# Fitting a minibinder to the surface of a Streptomycetaceae cyclase

The surface covered by our binder belonged to a cyclase from Streptomycetaceae. It combined a helical stretch bearing both hydrophobic and charged side chains, an arginine on a strand, and several loops, one of which displayed prolines, leucines and a tryptophan.

The target sequence was: MGRIEESVEVAAPLGEVYRHWVHCEDFPQFMRGVVSVDVSGRGSSSWVVETAGGRREFEAVTTEVVEGERVAWDGGSGPVRHSGVVTFHHVDDRTTRVMLQLEVEPPGLWAHLAEALGFVDRRVIDDLNDFKHHVERSSGLPAG

The starting binder, a three-helix protein of 71 residues, was: LLSEDDAEFMLMMMDDILRRYRRNPEERERIRAKIRGIVPRYRYLYEGSRGSLSEERRRAFERIFEAQERL

Predicted complex (target, then binder):
Amino acid sequence: MGRIEESVEVAAPLGEVYRHWVHCEDFPQFMRGVVSVDVSGRGSSSWVVETAGGRREFEAVTTEVVEGERVAWDGGSGPVRHSGVVTFHHVDDRTTRVMLQLEVEPPGLWAHLAEALGFVDRRVIDDLNDFKHHVERSSGLPAG
Amino acid sequence: LLSEDDAEFMLMMMDDILRRYRRNPEERERIRAKIRGIVPRYRYLYEGSRGSLSEERRRAFERIFEAQERL
């Protein structure tokens, strides 16, 4: 099990940043590699992602929500098993820090390799930047 | 032998480094050297398992190996 911790500052108020994150049905519009997200009851969502090997489906289950503060989930059915927590931190009235903590388990051959964890970490950074840019563009605030 | 999950993860890693090569002109020589260092090992793993992989996985691997081996 590998641990990834990444953060990004988003030039938007905390409530807006939180709202965009939890409305994950919109992720296909801006997050590269996400084809669809269907939210079901009881905190479950069904994801379709595009990988180099084709489309892959997986389920994510929300395990904790503290509104405006944190969301935790389990994404145990995809090519990389993981669980995660995202937290939202007020920097000022126009800026929010989003912090992501993941526990990841690459499949067996790759499970303990630094290269595998580095790849997952780079994907996380890319996804956080896609989210940041989307929210900043949607808010009408200057990029930045 | 690669399981389908191991193979999928390998494809994702190979695709990622190819994308970084294409997007980072300043880093291309360094990234090309990295690609050349890993491609033989990944092809060895693939060749040992390709008979057990789905047709979709085999096509994806051959596409990516073709692109990487030209670098």

All structures and binding outcomes here were computed, and none was tested at the bench. Each mutant was made from the best design so far, the incumbent, and compared with it.

## 1. p.Met10Tyr

Met10, on the binder's first helix, rested against target Trp110. What p.Met10Tyr produced was far weaker predicted binding, and the starting design stayed.

The mutant could not be placed reliably on the target. Perhaps a rigid ring could not settle beside the tryptophan as flexible methionine had.

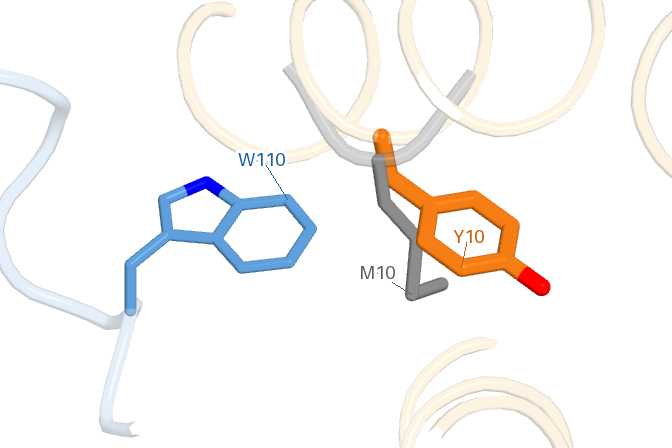
The p.Met10Tyr replacement beside target Trp110, with the old side chain gray, the new one orange and the target blue. These views use one predicted model apiece and draw its polar contacts as dashes; some don't hold up in repeat predictions, and the text doesn't count them.

## 2. p.Phe9Ile

Next door, binder Phe9 sat among target Val80, Pro106, Pro107, Trp110, Ala116, Phe119 and Val120. The p.Phe9Ile replacement was tried, and modelled binding dropped, so phenylalanine stayed.

No trustworthy arrangement emerged. Isoleucine is hydrophobic too, but its short, branched shape probably left this pocket underfilled.

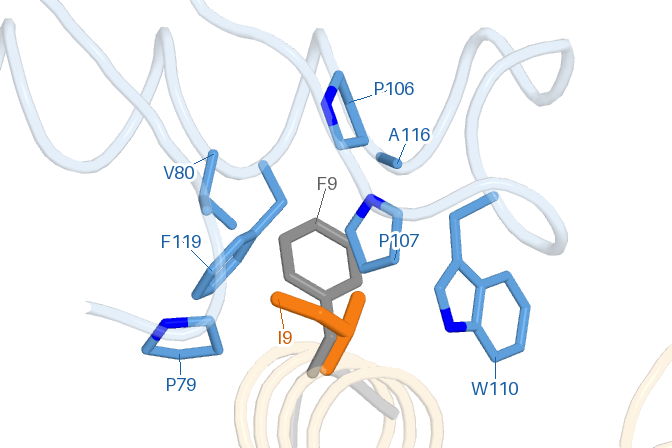
The p.Phe9Ile site among target residues including Val80, Trp110 and Phe119.

## 3. p.Ile38Arg

Ile38, on the binder's second helix, had no lasting contact with the target. Set against the incumbent, p.Ile38Arg proved superior in predicted binding and was carried forward.

The arginine only grazed target Glu115. Elsewhere, binder Glu8 gained a salt bridge to target Arg56, and binder Met13 and Leu45 reached target Glu115 and Trp110, respectively, while binder Met12 left target Pro79. The benefit may have come from positive charge near a glutamate, or from a subtly different seating.

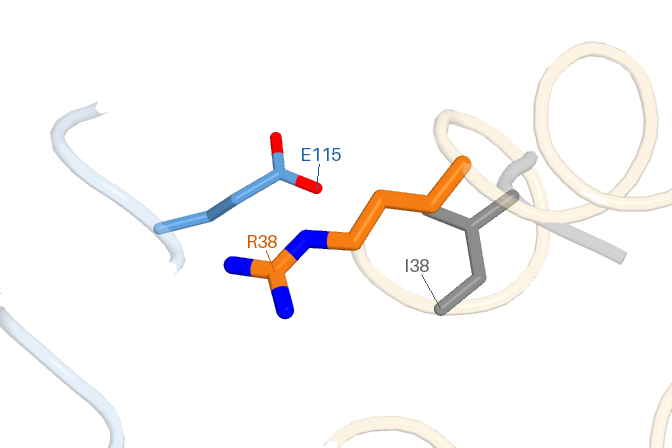
The p.Ile38Arg site with target Glu115.

## 4. p.Asp5Glu + p.Leu11Lys

On the binder's first helix, Asp5 touched target Pro107, and Leu11 lay against target Ala52 and Gly53. With p.Asp5Glu + p.Leu11Lys in place, the target was engaged far worse in the model, and both were discarded.

The binding geometry was uncertain. Lysine may have suited the small, uncharged loop residues poorly, but the longer acid could also have been responsible.

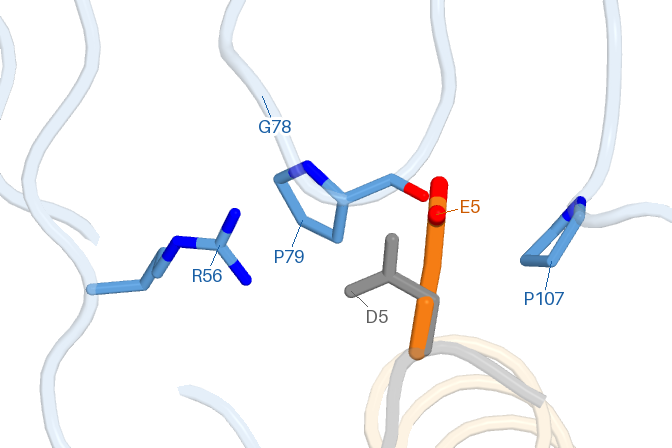
The p.Asp5Glu replacement, overlaid on the earlier pose, with target Arg56, Pro79 and Pro107.

## 5. p.Ile17Asp

Farther along that helix, binder Ile17 made no consistent target contact. When p.Ile17Asp was introduced, predicted binding held about steady, and the incumbent remained.

The aspartate did form a salt bridge with target Arg122. Charged groups must shed water to pair, and aspartate is a poor helix former, so those costs may have cancelled the attraction.

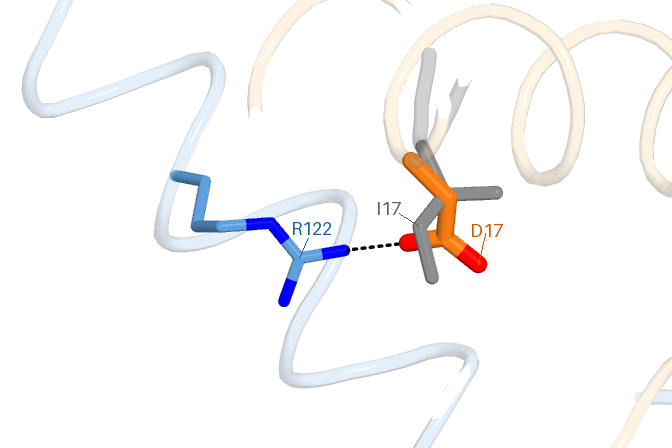
The p.Ile17Asp site with target Arg122.

## 6. p.Arg20Glu + p.Leu45Lys

Binder Arg20 leaned on target Arg122 despite their like charges, while Leu45, on the binder's second helix, touched target Trp110. In the case of p.Arg20Glu + p.Leu45Lys, expected affinity decreased sharply, and the pair was dropped.

No dependable complex was obtained. Charge reversal looked reasonable on paper, whereas lysine may have spoiled the hydrophobic cover of the tryptophan, but this mutant could not separate their effects.

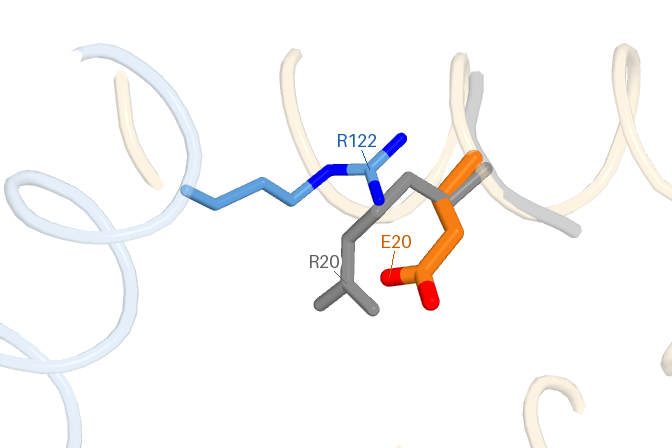
The p.Arg20Glu site with target Arg122.

## 7. p.Met12Val + p.Met13Tyr

Midway along the binder's first helix, Met12 touched target Thr51 and Phe119, and its neighbor Met13 touched target Trp110, Glu115, Ala116 and Phe119. What p.Met12Val + p.Met13Tyr produced was much weaker computed binding, so both methionines stayed.

The model found no convincing placement. Exchanging flexible chains for a short branch and a bulky ring plausibly disturbed the fit around target Phe119.

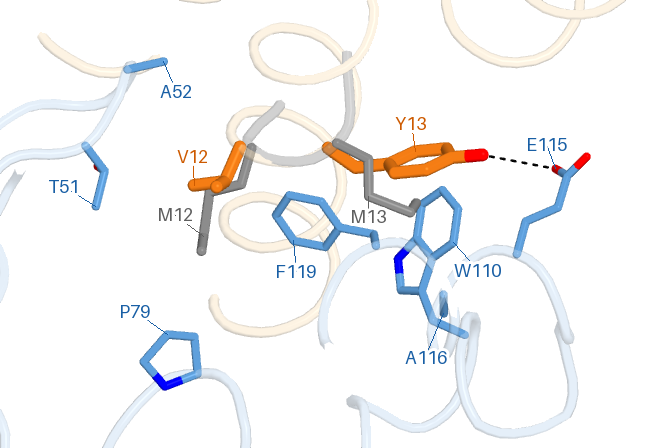
The p.Met12Val + p.Met13Tyr sites with target residues including Thr51, Trp110 and Phe119.

## 8. p.Met13Val

Here binder Met13, which spanned target Trp110, Glu115, Ala116 and Phe119, was replaced alone. Compared with the incumbent, p.Met13Val was far inferior in predicted binding and was set aside.

Valine kept the aromatic partners but lost target Glu115 and Ala116, and binder Leu45 came away from target Trp110. It apparently lacked the reach to fill this space.

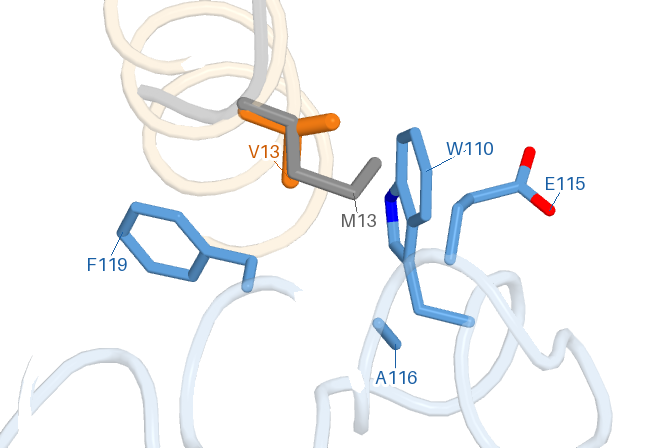
The p.Met13Val site with target Trp110, Glu115, Ala116 and Phe119.

## 9. p.Met12Arg + p.Arg41Lys

Binder Met12 lay against target Thr51 and Phe119, while Arg41, on the binder's second helix, brushed target Trp110, Leu113 and Glu115. With p.Met12Arg + p.Arg41Lys in place, modelled engagement was far worse, and neither was kept.

The new contacts could not be read with confidence. Putting a charge against the target's phenylalanine seemed the harsher change, although the shorter lysine could have contributed.

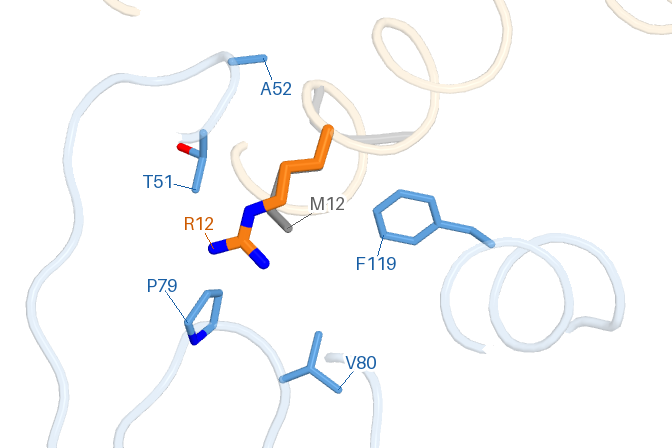
The p.Met12Arg replacement, overlaid on the earlier pose, with target Thr51, Pro79 and Phe119.

## 10. p.Phe9Met + p.Ile31Leu

Binder Phe9 occupied the hydrophobic pocket, whereas Ile31, on the binder's second helix, had no regular target partner. When p.Phe9Met + p.Ile31Leu was introduced, predicted binding declined, and the incumbent stood.

Methionine retained much of the pocket but missed target Pro106 and Val120, and the leucine found no partner. Binder Arg19 also lost a salt bridge to target Asp126, along with an unfavorable approach to target Arg32. Incomplete pocket filling was a likely cause, though not an isolated one.

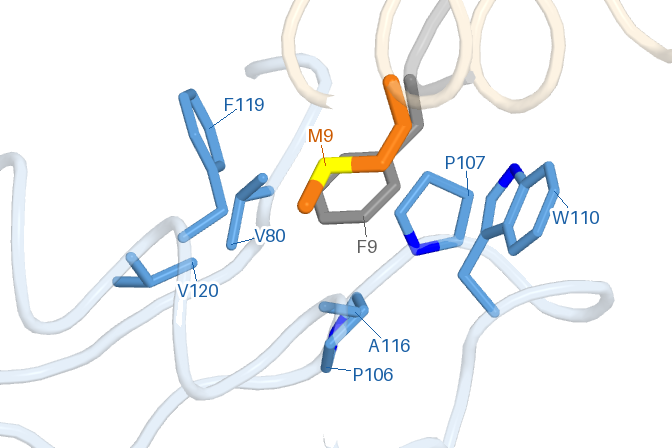
The p.Phe9Met site with target residues including Pro106, Trp110 and Val120.

## 11. p.Asp15Trp + p.Arg20Gln

Binder Asp15 touched target Ala52, and binder Arg20 sat against target Arg122. In the case of p.Asp15Trp + p.Arg20Gln, expected affinity decreased, and neither replacement was retained.

Each new residue kept its predecessor's partner, and glutamine removed the like-charge pairing. However, binder Leu11 lost target Ala52, suggesting that the large tryptophan may have crowded that loop.

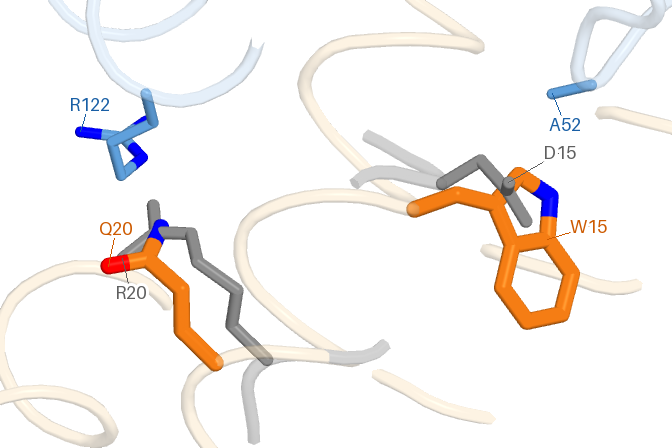
The p.Asp15Trp + p.Arg20Gln sites with target Ala52 and Arg122.

## 12. p.Leu11Tyr + p.Met13Arg

Binder Leu11 covered target Ala52 and Gly53, while binder Met13 occupied the patch around target Trp110 and Phe119. What p.Leu11Tyr + p.Met13Arg produced was far weaker predicted binding, leaving the incumbent unchanged.

The mutant's position was unresolved. Arginine has length and flexibility, but burying its charge was probably costly, and the tyrosine's share remained unknown.

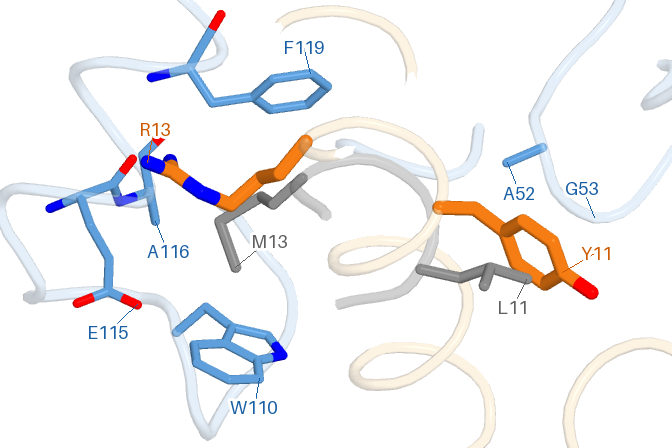
The p.Leu11Tyr + p.Met13Arg replacements, overlaid on the earlier pose, with target Ala52, Trp110 and Phe119.

## 13. p.Met13Phe

The same binder methionine, with its contacts to target Trp110, Glu115, Ala116 and Phe119, now became phenylalanine. Set against the incumbent, p.Met13Phe was far inferior in computed binding and was not adopted.

The ring touched target Glu115 and Phe119 but missed Trp110 and Ala116. Binder Arg38 gained a salt bridge to target Glu115, while binder Glu8 and Arg19 lost theirs to target Arg56 and Asp126. Hydrophobicity alone seemed insufficient without methionine's slender, adaptable shape.

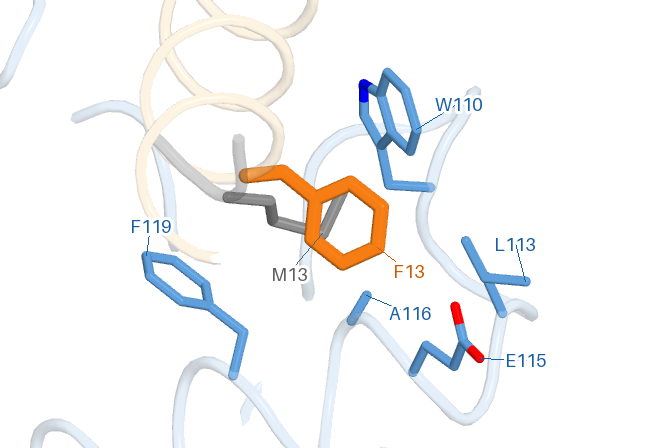
The p.Met13Phe site with target Trp110, Glu115, Ala116 and Phe119.

## 14. p.Asp6Glu + p.Arg20Glu

Early in the first helix, binder Asp6 touched target Leu109 and Trp110, hydrogen bonding to the leucine's backbone and, through its own backbone, to the tryptophan. Binder Arg20 still faced target Arg122. With p.Asp6Glu + p.Arg20Glu in place, the target was engaged better in the model, and this mutant became the incumbent.

Binder Glu6 preserved those hydrogen bonds and also reached target Pro107 and Gly108, while binder Glu20 formed a salt bridge with target Arg122. Broader loop coverage, complementary charge or both could have helped.

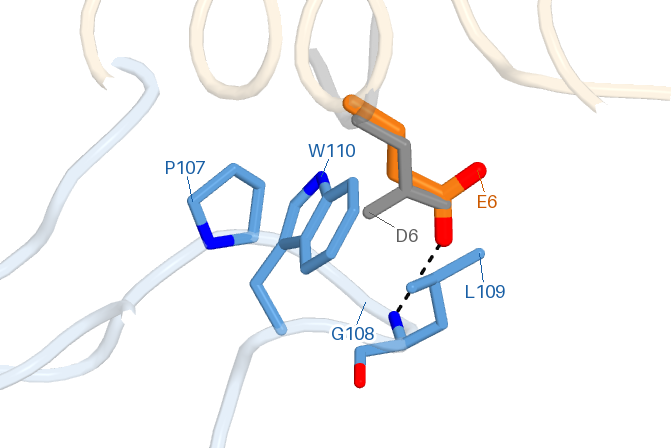
The p.Asp6Glu site with target Pro107, Gly108, Leu109 and Trp110.

## 15. p.Met13Val + p.Asp16Glu

Binder Met13 held its familiar patch, and a turn away, binder Asp16 touched target Phe119 and formed a salt bridge with target Arg122. When p.Met13Val + p.Asp16Glu was introduced, predicted binding declined steeply, and both were rejected.

Valine again lost target Glu115 and Ala116. The glutamate touched target Phe119 and Arg122, but lacked the salt bridge and lay near negatively charged target Asp126. Given its earlier result alone, valine may have sufficed to cause the decline.

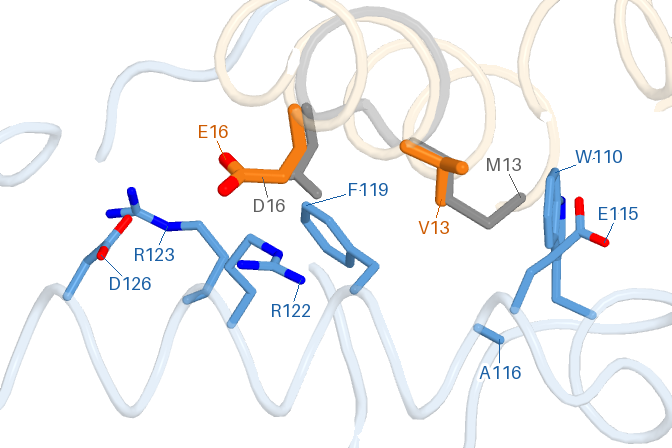
The p.Met13Val + p.Asp16Glu sites with target residues including Trp110, Phe119, Arg122 and Asp126.

## 16. p.Glu6Met

Binder Glu6 lay along the target loop from Pro107 to Trp110, hydrogen bonding to the backbone of Leu109. In the case of p.Glu6Met, expected affinity decreased greatly, so glutamate stayed.

Methionine covered the same residues and kept the main-chain bond to target Trp110, but lost the bond to target Leu109. Binder Glu8 also lost its hydrogen bond to target Thr51. Packing apparently could not substitute for a good hydrogen-bond acceptor here.

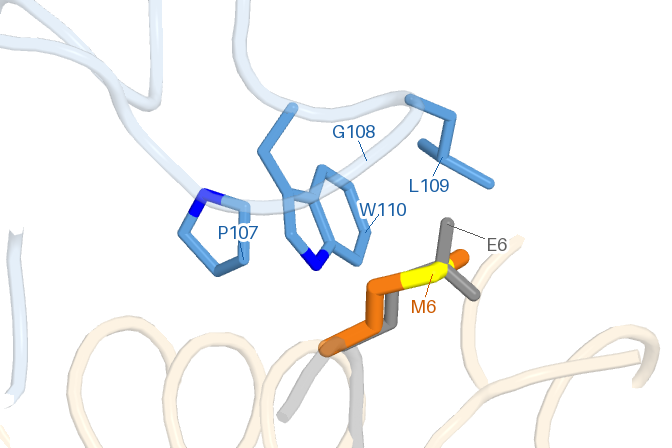
The p.Glu6Met site with target Pro107 through Trp110.

## 17. p.Met10Arg + p.Arg41Pro

Binder Met10 rested on target Trp110, and binder Arg41 now formed a salt bridge with target Glu115. What p.Met10Arg + p.Arg41Pro produced was much weaker modelled binding, and the incumbent survived.

No reliable docking geometry emerged. Proline could not supply that salt bridge and may have distorted the second helix, while arginine brought charge to a hydrophobic contact. Either could have been damaging.

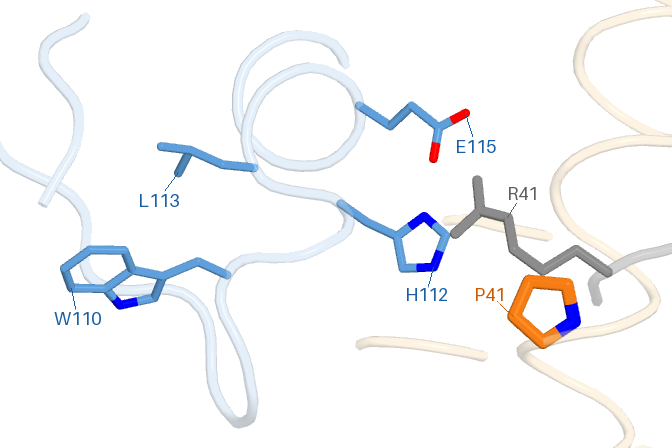
The p.Arg41Pro site with target Trp110, His112, Leu113 and Glu115.

## 18. p.Glu6Asp + p.Phe61Leu

Binder Glu6 covered target Pro107 through Trp110, whereas Phe61, on the binder's third helix, had no persistent target contact. The pair p.Glu6Asp + p.Phe61Leu was tried; binding dropped according to the model, and neither was kept.

Aspartate maintained the hydrogen bonds, but its packing shrank to target Leu109, and the new leucine stayed off the interface. Shorter reach was a plausible explanation, although an effect of leucine on the binder's fold could not be excluded.

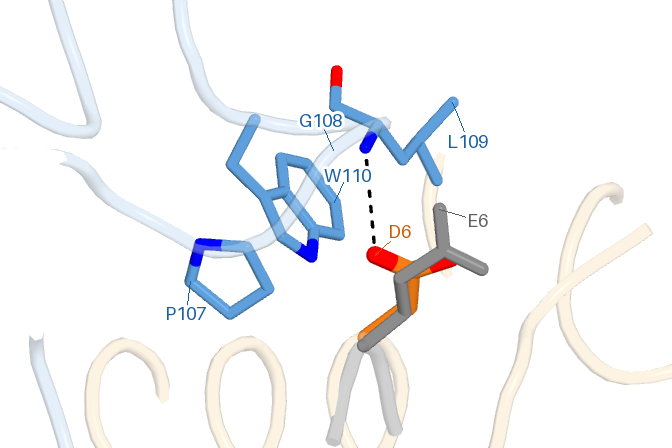
The p.Glu6Asp site with target Pro107 through Trp110.

## 19. p.Glu20Arg + p.Tyr44Ser

Binder Glu20 formed a salt bridge with target Arg122, while Tyr44, on the binder's second helix, had no stable target partner. Set against the incumbent, p.Glu20Arg + p.Tyr44Ser proved superior in predicted binding and was carried forward.

The restored arginine touched target Arg122, bringing like charges together again, and serine made no lasting target contact. These contacts did not explain the gain.

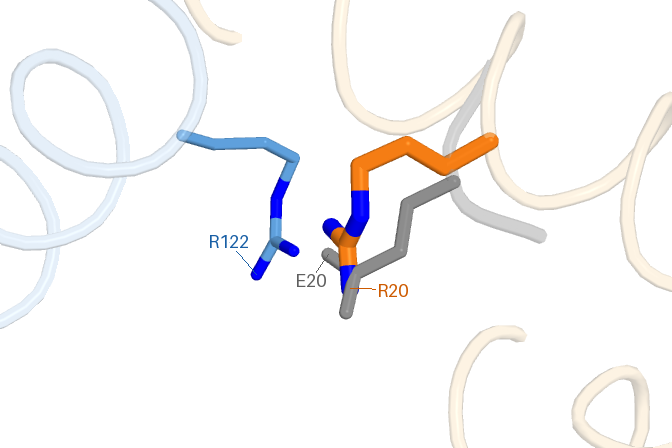
The p.Glu20Arg site with target Arg122.

## The resulting design and the target's preferences

That last mutant was the best overall, with far better predicted binding than the start and a confidently modelled interface. Its net changes were p.Asp6Glu + p.Ile38Arg + p.Tyr44Ser.

Its sequence was: LLSEDEAEFMLMMMDDILRRYRRNPEERERIRAKIRGRVPRYRSLYEGSRGSLSEERRRAFERIFEAQERL

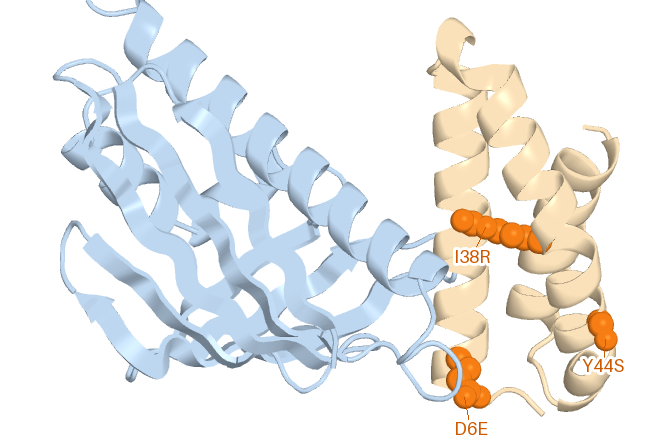
The whole final complex, with the target pale blue, the binder pale orange and side chains differing from the start as orange spheres.

So what did this target want? The predictions favored a hydrophobic center on the binder's first helix, fitted around target Trp110 and Phe119. Binder position 9 preferred a pocket-filling phenylalanine, and position 13 a long, flexible methionine. Binder Met10, Leu11, Met12 and Leu45 completed the nonpolar face, although of these only Met10 was replaced alone.

Around that center, the predictions favored glutamate at binder position 6, able both to cover the loop and to bond to the backbone of target Leu109. Its advantage over methionine was shown directly, and its edge over aspartate only in paired replacements. They also favored arginine at binder position 38, near target Glu115. In the final complex, binder Arg41 paired with that glutamate, and binder Asp5 and Glu8 with target Arg56. Salt bridges to target Arg122, by contrast, brought no consistent benefit.

The changes to avoid, according to the predictions, were smaller side chains at binder position 9, short branches or rings at position 13, tyrosine at position 10 and loss of the acceptor at position 6. More tentatively, the paired replacements argued against proline within the second helix and against positive charge on the nonpolar face.